The target is the hydrogenase maturation factor HypA from a Chthoniobacterales bacterium.

Target sequence: MHEFSIASGLIEKLLDFAEKNPDKKLVEVRVAIGEFTQIEEEQLRFCYESIISEMPIAGSTLTIEAVLGKVACPHCSYSGPPKYWEGVISGTPIATLECPRCGKAARASEGEECAIRSVRYTQPNEITELTR

Starting nanobody, numbered sequentially along the chain: QVQLQESGGGLVQAGGSLRLSCAVSGSLFSVLPMDWYRQAPGKQRELVASLNPIGNTDYADSVKGRFTITRDNAKNTVYLQMNSLKPEDTAVYYCHATRFLFDPSGGADHYWGQGTQVTVSS

Structure prediction before any mutation:
Amino acid sequence: MHEFSIASGLIEKLLDFAEKNPDKKLVEVRVAIGEFTQIEEEQLRFCYESIISEMPIAGSTLTIEAVLGKVACPHCSYSGPPKYWEGVISGTPIATLECPRCGKAARASEGEECAIRSVRYTQPNEITELTR
Amino acid sequence: QVQLQESGGGLVQAGGSLRLSCAVSGSLFSVLPMDWYRQAPGKQRELVASLNPIGNTDYADSVKGRFTITRDNAKNTVYLQMNSLKPEDTAVYYCHATRFLFDPSGGADHYWGQGTQVTVSS
Repeated sequence: MHEFSIASGLIEKLLDFAEKNPDKKLVEVRVAIGEFTQIEEEQLRFCYESIISEMPIAGSTLTIEAVLGKVACPHCSYSGPPKYWEGVISGTPIATLECPRCGKAARASEGEECAIRSVRYTQPNEITELTR
Repeated sequence: QVQLQESGGGLVQAGGSLRLSCAVSGSLFSVLPMDWYRQAPGKQRELVASLNPIGNTDYADSVKGRFTITRDNAKNTVYLQMNSLKPEDTAVYYCHATRFLFDPSGGADHYWGQGTQVTVSS
């Protein structure tokens, strides 16, 4: 499953961070996912939650920032949103690298992202002072 | 880096049982898909059993119902329980792990153990 592999790689990075920072508890990871990666957001979240359930990072939230696709056509100089196909499974349009103007292959100028943007965590022991 | 070390091989009579272990070094064992392969003399290496981090398993037809792959995340160890062993199960058994990259291109690193010999006498 494509989303399982992506989630596994993401979680590996987060566990490496957790190992190197044992005094911190991961609360949230934010990732950018481009439209052209064809990574299904809900399936990625499901895989993430399923894999981490018995790990030190259990309970952390995966926040997905969707990045819309843009194309640049080397054949007719079109630059802008991609052409979409009707989704066969969900009915959701699928972004393609087909030029909407001339129909030839275009290049992605945006929408290929698959990257961690940020992590948010808490530290233990910040609570015990301040009262008498 | 992931390092794998198999153990538990040996000589066993047909119909017997044996449990192979694969110790996995590194902090990331629980996210790794783990597999067992085997290679008999003069033959190509073949997949025997696979186990992904969610718990899904798959087996070669020749071992279904006789072999069971499991993992113990607390011990960073994957096991192959081999029951009703036959002479044709004689092979070097290899532990294998896949480490996927966080990358839509689908890149992966592959790690192999050194192998453990299983010999089934008739």

All structures and binding effects described here are model predictions, and none is an experimental finding.

Problem: The first trial makes the substitution F100R in the binder's CDR3. Is complex formation predicted to be favoured or disfavoured relative to the incumbent, the best design so far?

Solution: Disfavoured, by prediction, so the starting design remains the incumbent. Arginine replaces a neutral aromatic ring with a long, positively charged side chain. Neither design can be placed reliably on the target, so the loss cannot be traced to a particular contact.

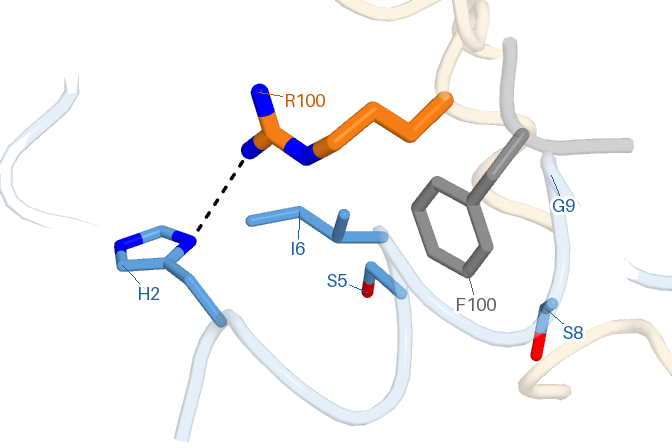
F100R with the old side chain in gray, the new one in orange, and target residues His2, Ser5, Ile6, Ser8 and Gly9 in blue. In every panel, a dashed line is a polar contact in that particular model; the text counts only contacts that most of the models share.

Problem: How does F102Q, also in CDR3, compare with the incumbent in predicted affinity?

Solution: It falls short, and Phe102 stays. Glutamine offers a flexible, polar amide where there was a flat hydrophobic ring. The binder's placement is uncertain before and after, so any role for that ring is still a guess.

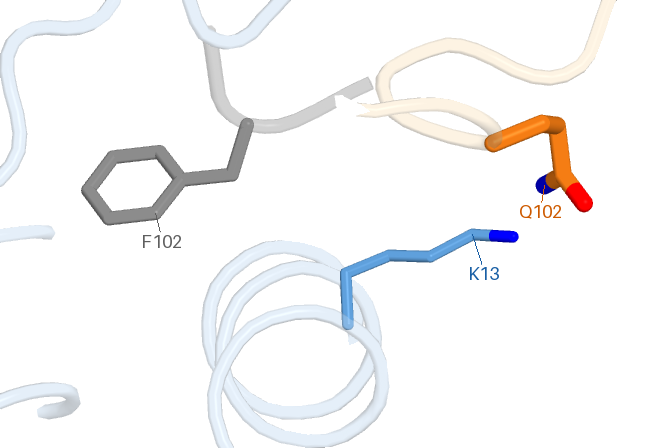
F102Q with target Lys13, the old binder laid onto the new pose.

Problem: Rate S27K, in CDR1, for predicted binding: does it help, hurt or make no difference?

Solution: It is predicted to be about neutral and is not carried forward. Ser27 has no dependable contacts to compare, while the longer Lys27 rests against target Glu19. Their opposite charges look compatible, but the contact brings no clear advantage.

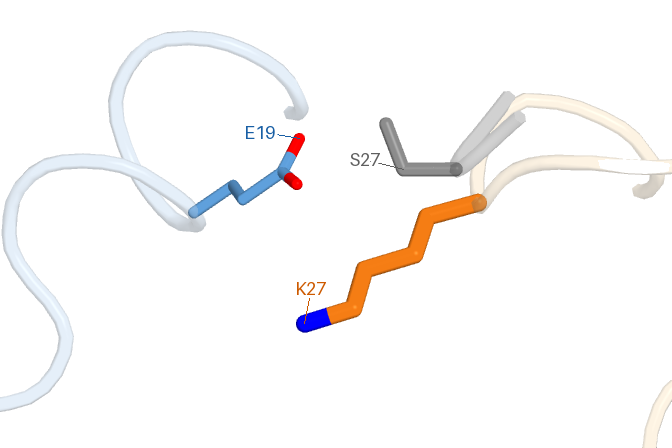
S27K with target Glu19.

Problem: Does F102W reduce the binder's predicted affinity?

Solution: Yes, predicted affinity drops, and the incumbent stands. Tryptophan keeps this CDR3 position aromatic but adds a second ring and a polar NH. With both poses unresolved, the contacts offer no explanation, though aromatic character alone does not seem to suffice.

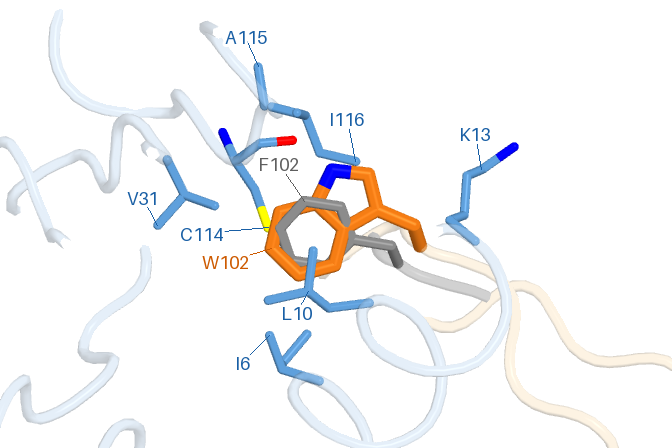
F102W with target Ile6, Leu10, Lys13, Val31 and Cys114 to Ile116.

Problem: What consequence does F102T have for modelled binding?

Solution: Modelled binding becomes weaker, so the substitution is dropped. Threonine is short, branched and partly polar, and has much less surface to bury than phenylalanine. That could matter, but neither design settles into a pose that would show it.

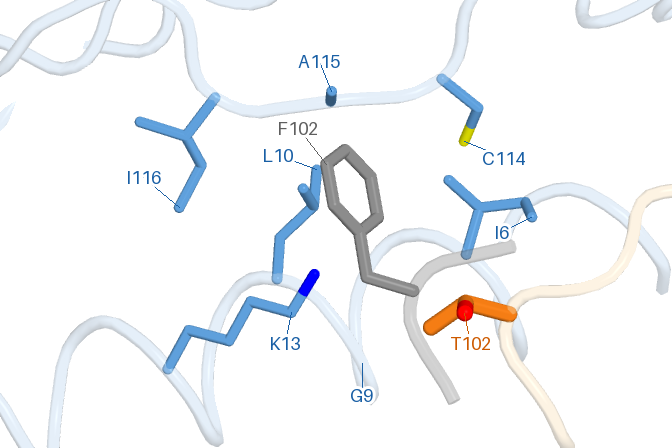
F102T with target Ile6, Gly9, Leu10, Lys13 and Cys114 to Ile116.

Problem: Judged on predicted binding, should F102V be kept or tossed?

Solution: Toss it, as predicted binding worsens. Valine resembles threonine in shape but has a methyl in place of the hydroxyl. The pose is still uncertain, yet the two results together suggest that polarity is not the only difficulty at binder position 102.

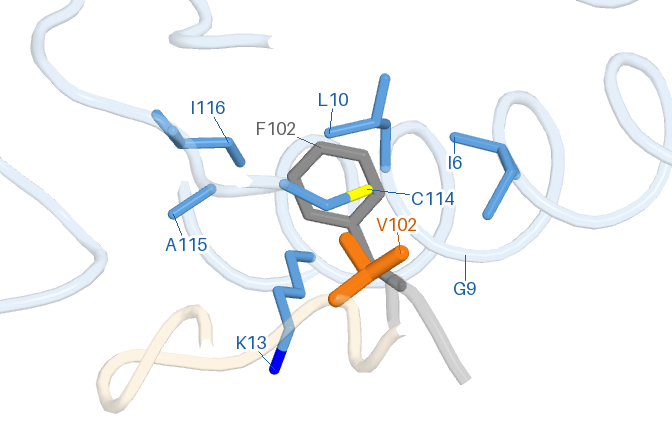
F102V with target Ile6, Gly9, Leu10, Lys13 and Cys114 to Ile116.

Problem: Is complex formation predicted to be favoured or disfavoured by F102Y?

Solution: It is predicted to be disfavoured, and Phe102 is retained. Tyrosine adds only a hydroxyl at the ring's tip, a group that needs room and is costly to bury without a partner. No trustworthy pose is available to confirm either cost.

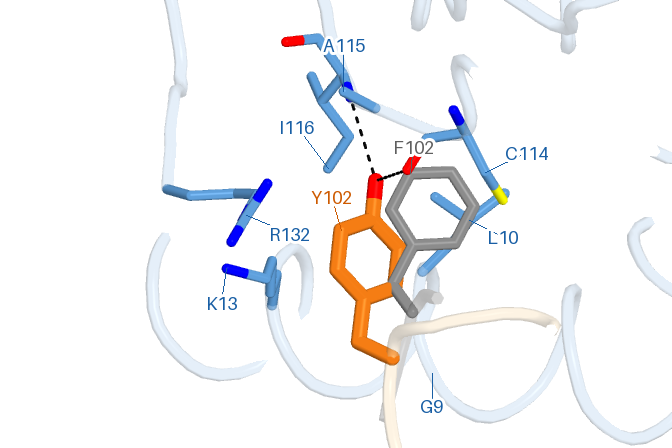
F102Y with target Gly9, Leu10, Lys13, Cys114 to Ile116 and Arg132.

Problem: How does the F100M variant compare with the incumbent in expected affinity?

Solution: It is expected to fall short and is set aside. Methionine is hydrophobic but flexible and lacks a flat face. Since arginine also loses here, the ring of binder Phe100 may be what counts, although the placement remains too doubtful to tell.

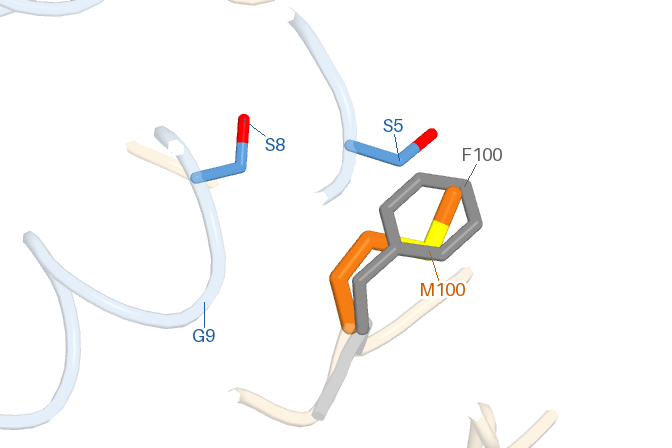
F100M with target Ser5, Ser8 and Gly9.

Problem: Rate P104F, in CDR3: is it predicted to help, hurt or be neutral?

Solution: Roughly neutral in the prediction, so Pro104 stays. The substitution exchanges a backbone-restraining proline, whose contacts are uncertain, for a large aromatic side chain. Phe104 only grazes target Cys114, so its extra hydrophobic surface probably goes largely unused.

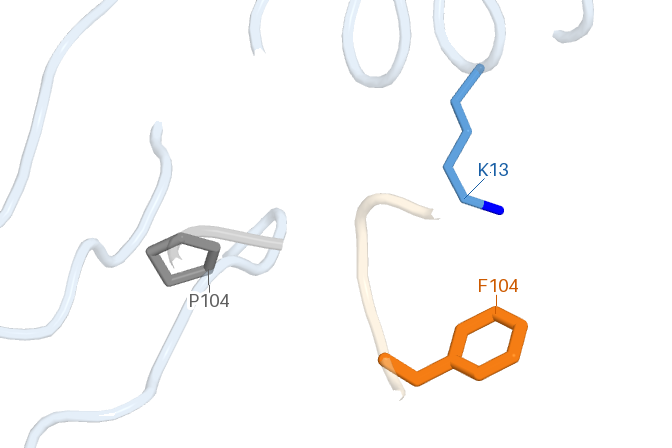
P104F with target Lys13, the old binder superimposed on the new pose.

Problem: Does F102D reduce the binder's computed affinity?

Solution: Yes, computed affinity falls, and the starting design remains the incumbent. Aspartate removes the ring and adds a negative charge that strongly prefers water to burial. Neither pose is dependable, and since uncharged replacements also lose, charge cannot be the whole explanation.

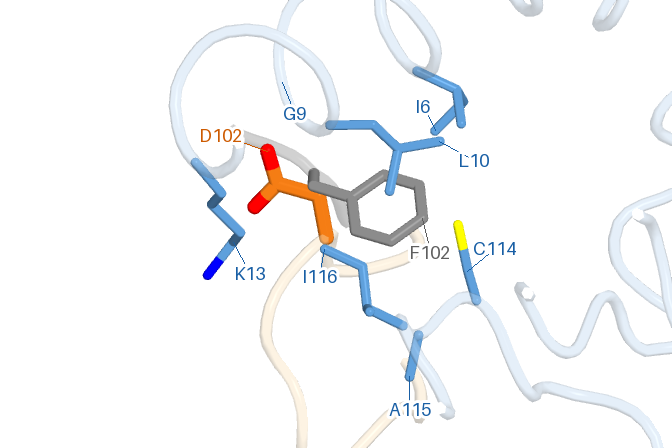
F102D with target Ile6, Gly9, Leu10, Lys13 and Cys114 to Ile116.

Problem: What consequence does P33Q, in CDR1, have for predicted binding?

Solution: Predicted binding becomes stronger, and this variant is the new incumbent. The Pro33 design has no reliable placement, and Gln33 makes no consistent contact with the target, so direct contacts do not explain the gain. Proline restricts the backbone and has no NH to donate. Replacing it may let CDR1 take a shape that suits the target better.

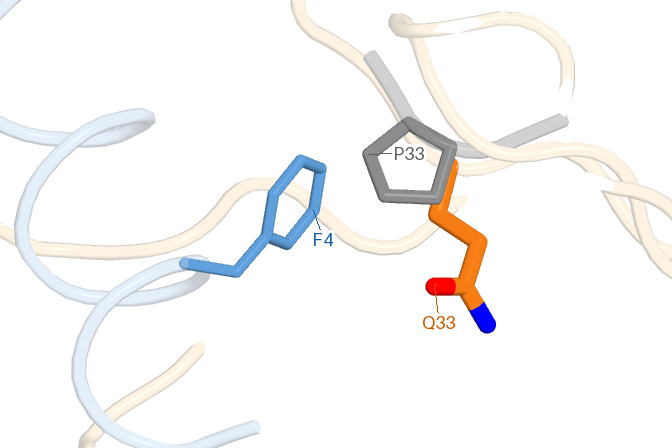
P33Q with target Phe4.

Problem: With Gln33 in place, should F102I be kept or tossed on predicted binding?

Solution: Toss it, because predicted binding worsens. In the incumbent, Phe102 nestles between target helix residues Ile6, Gly9, Leu10 and Lys13 and target strand residues Val31, Cys114, Ala115 and Ile116. With Ile102, the binder can no longer be placed with confidence.

This site is mostly hydrophobic, and target Gly9, having no side chain, leaves room for a ring against the helix. Isoleucine is suitably nonpolar but shorter and branched. A pocket that selects for both shape and nonpolar character would account for this loss and the earlier ones at position 102.

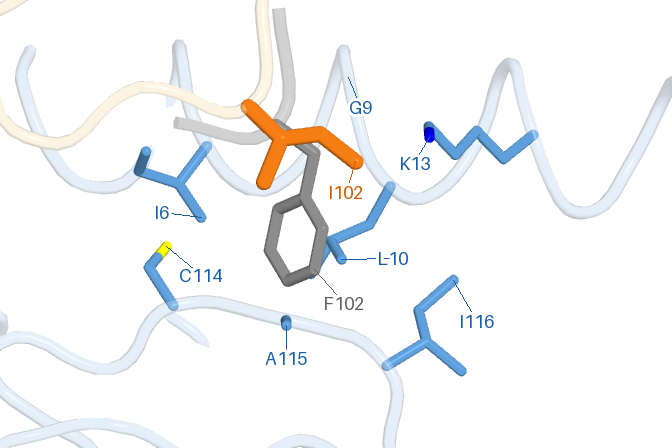
F102I with target Ile6, Gly9, Leu10, Lys13 and Cys114 to Ile116.

Problem: Is complex formation predicted to be favoured or disfavoured by V31L, in the binder's CDR1?

Solution: Strongly favoured, by prediction, and P33Q/V31L becomes the incumbent. The binder's Val31 lies against target Glu12 alone. Leu31 keeps that contact, reaches target Ile11 and Met55, and forms a backbone hydrogen bond to target Ser8.

Leucine branches one carbon farther from the backbone than valine, which plausibly lets it reach this hydrophobic patch and seat the loop against the helix. Binder Arg99 loses its packing against target Glu12, but the predicted gain is large nonetheless.

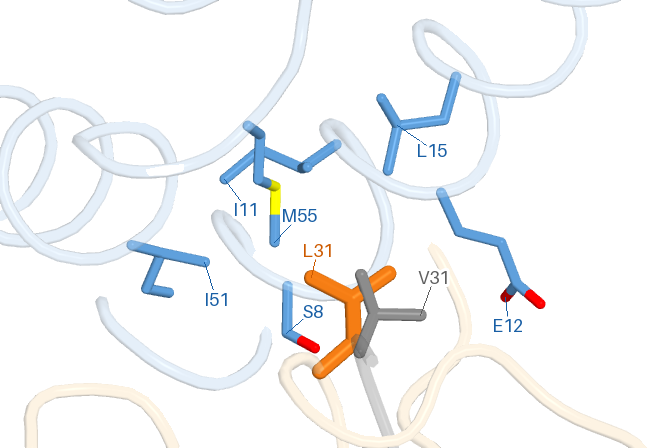
V31L with target Ser8, Ile11, Glu12, Leu15, Ile51 and Met55.

Problem: How does I54V, in CDR2, compare with the incumbent in predicted affinity?

Solution: The two are closely matched in the prediction, so Ile54 stays. Isoleucine sits against target helix residues Cys47, Ser50 and Ile51. Valine, one carbon smaller, keeps Cys47 and Ile51 but loses Ser50, while binder Pro104 gains a contact with target Thr37. Either branched side chain seems able to cover the nonpolar part of this patch.

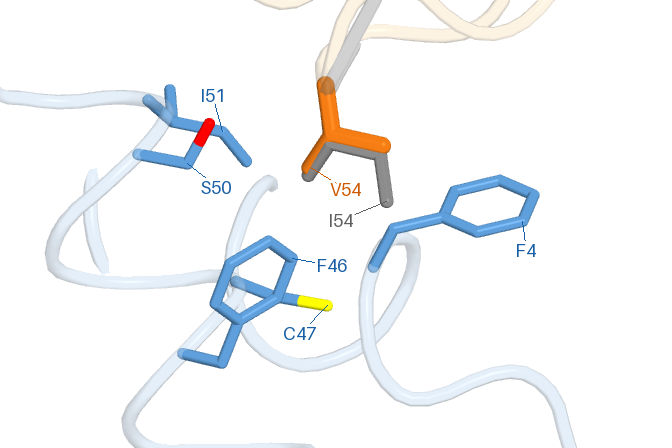
I54V with target Phe4, Phe46, Cys47, Ser50 and Ile51.

Problem: Rate L31P, in the binder's CDR1, for modelled binding: helpful, harmful or neutral?

Solution: It is modelled as about neutral, and Leu31 is retained. Pro31 preserves the contacts with target Ile11, Glu12 and Met55 and adds Ile51. It also presses against target Ser8 but loses the backbone hydrogen bond to it, perhaps because proline lacks an NH.

Other contacts shift too. Binder Phe29 meets target Pro56, binder Ser30 hydrogen-bonds to target Glu12, and binder Arg99 regains its packing against Glu12, while binder Leu28 leaves target Leu15. These gains and losses may cancel. Leucine and proline both reach target Ile11 and Met55, which valine does not, suggesting that covering this patch matters more than one particular hydrogen bond.

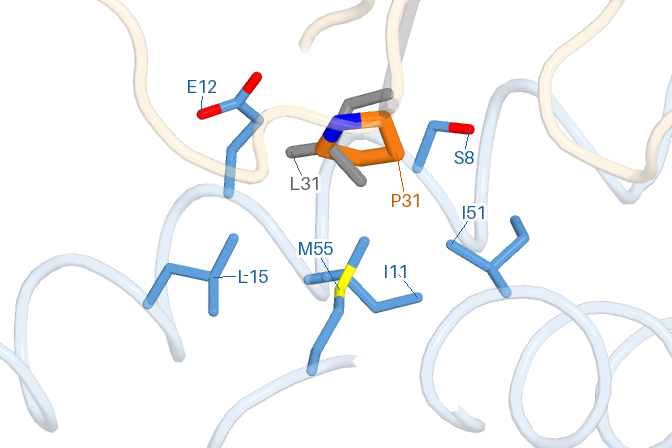
L31P with target Ser8, Ile11, Glu12, Leu15, Ile51 and Met55.

Problem: Does L101H, in CDR3, reduce the binder's predicted affinity?

Solution: No, it raises predicted affinity, and P33Q/V31L/L101H becomes the incumbent. Leu101 and His101 both merely brush target Ser5 and Gly9, so the position's own contacts do not explain the improvement. A more polar side chain may suit a spot so little engaged with the target, or may adjust the loop. Binder Pro104 gains a contact with target Thr37, but that also appears with I54V without a net benefit.

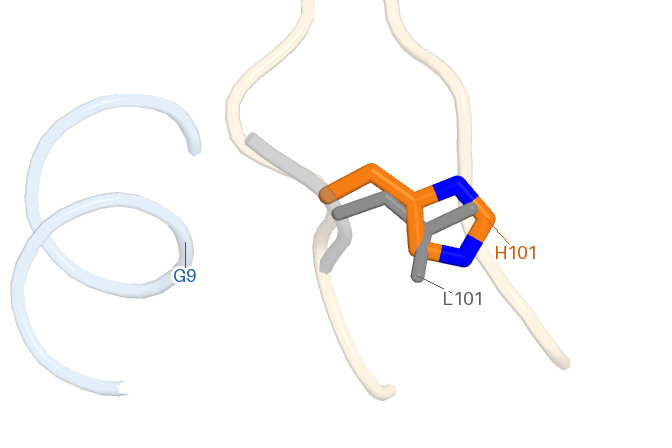
L101H with target Gly9.

Problem: What consequence does F102W have for predicted binding now that the incumbent carries P33Q/V31L/L101H?

Solution: Predicted binding becomes weaker, as it does in the starting design, and Phe102 stays. Trp102 touches the same target residues as phenylalanine: Ile6, Gly9, Leu10, Lys13, Val31, Cys114, Ala115 and Ile116. However, binder Pro104 loses its contact with target Thr37. The larger ring system may fit less comfortably and nudge the rest of CDR3. Having the same neighbours does not guarantee an equally good fit.

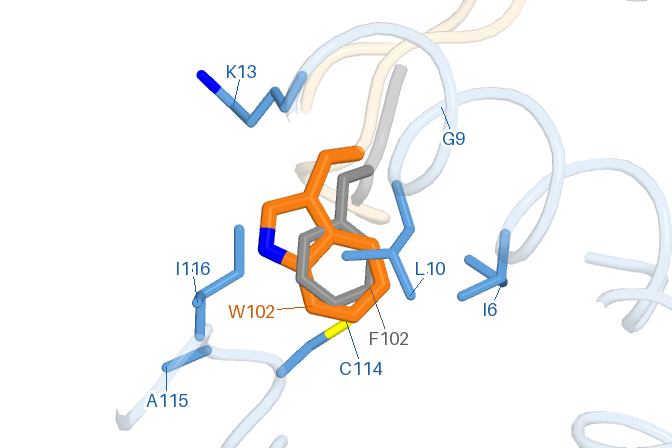
F102W with target Ile6, Gly9, Leu10, Lys13, Val31 and Cys114 to Ile116.

The best design overall is P33Q/V31L/L101H. It is predicted to bind far better than the starting nanobody, and its interface is modelled with confidence.

Final sequence: QVQLQESGGGLVQAGGSLRLSCAVSGSLFSLLQMDWYRQAPGKQRELVASLNPIGNTDYADSVKGRFTITRDNAKNTVYLQMNSLKPEDTAVYYCHATRFHFDPSGGADHYWGQGTQVTVSS

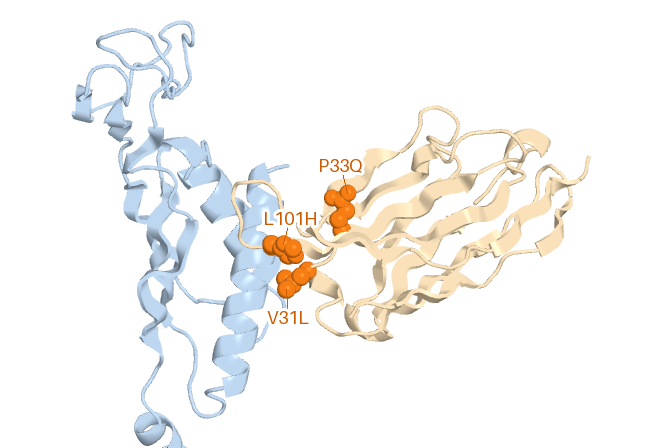
The final complex, with the target in pale blue, the binder in pale orange and the side chains that differ from the start as orange spheres.

The predictions favour a binder that covers the hydrophobic surfaces along and beside the target's N-terminal helix. In CDR3, position 102 calls for phenylalanine in the pocket between that helix and the strand residues around target Cys114. Phenylalanine is also preferred at position 100, where it lies against target Phe4, Ser5 and Ser8. Binder Pro104 meets target Thr37 and Cys114, and binder Arg99 forms a salt bridge with target Glu12, although no trial tests that arginine.

In CDR1, position 31 favours a nonpolar residue that reaches target Ile11 and Met55, with leucine and proline about equal. Binder Leu28 lies nearby against target Glu12 and Leu15. In CDR2, Asn52 and Pro53 cover target Phe4, Pro53 also touches target Ile51, and either isoleucine or valine at position 54 serves the patch around target Cys47 and Ile51. Glutamine at binder position 33 and histidine at 101 are favoured despite little or no direct contact, possibly through loop shape.

The predictions argue against smaller, larger, polar or charged replacements for binder Phe102, including tyrosine, and against arginine or methionine at 100. They also discourage a return to valine at 31, proline at 33 or leucine at 101, and show no clear reward for lysine at 27 or phenylalanine at 104.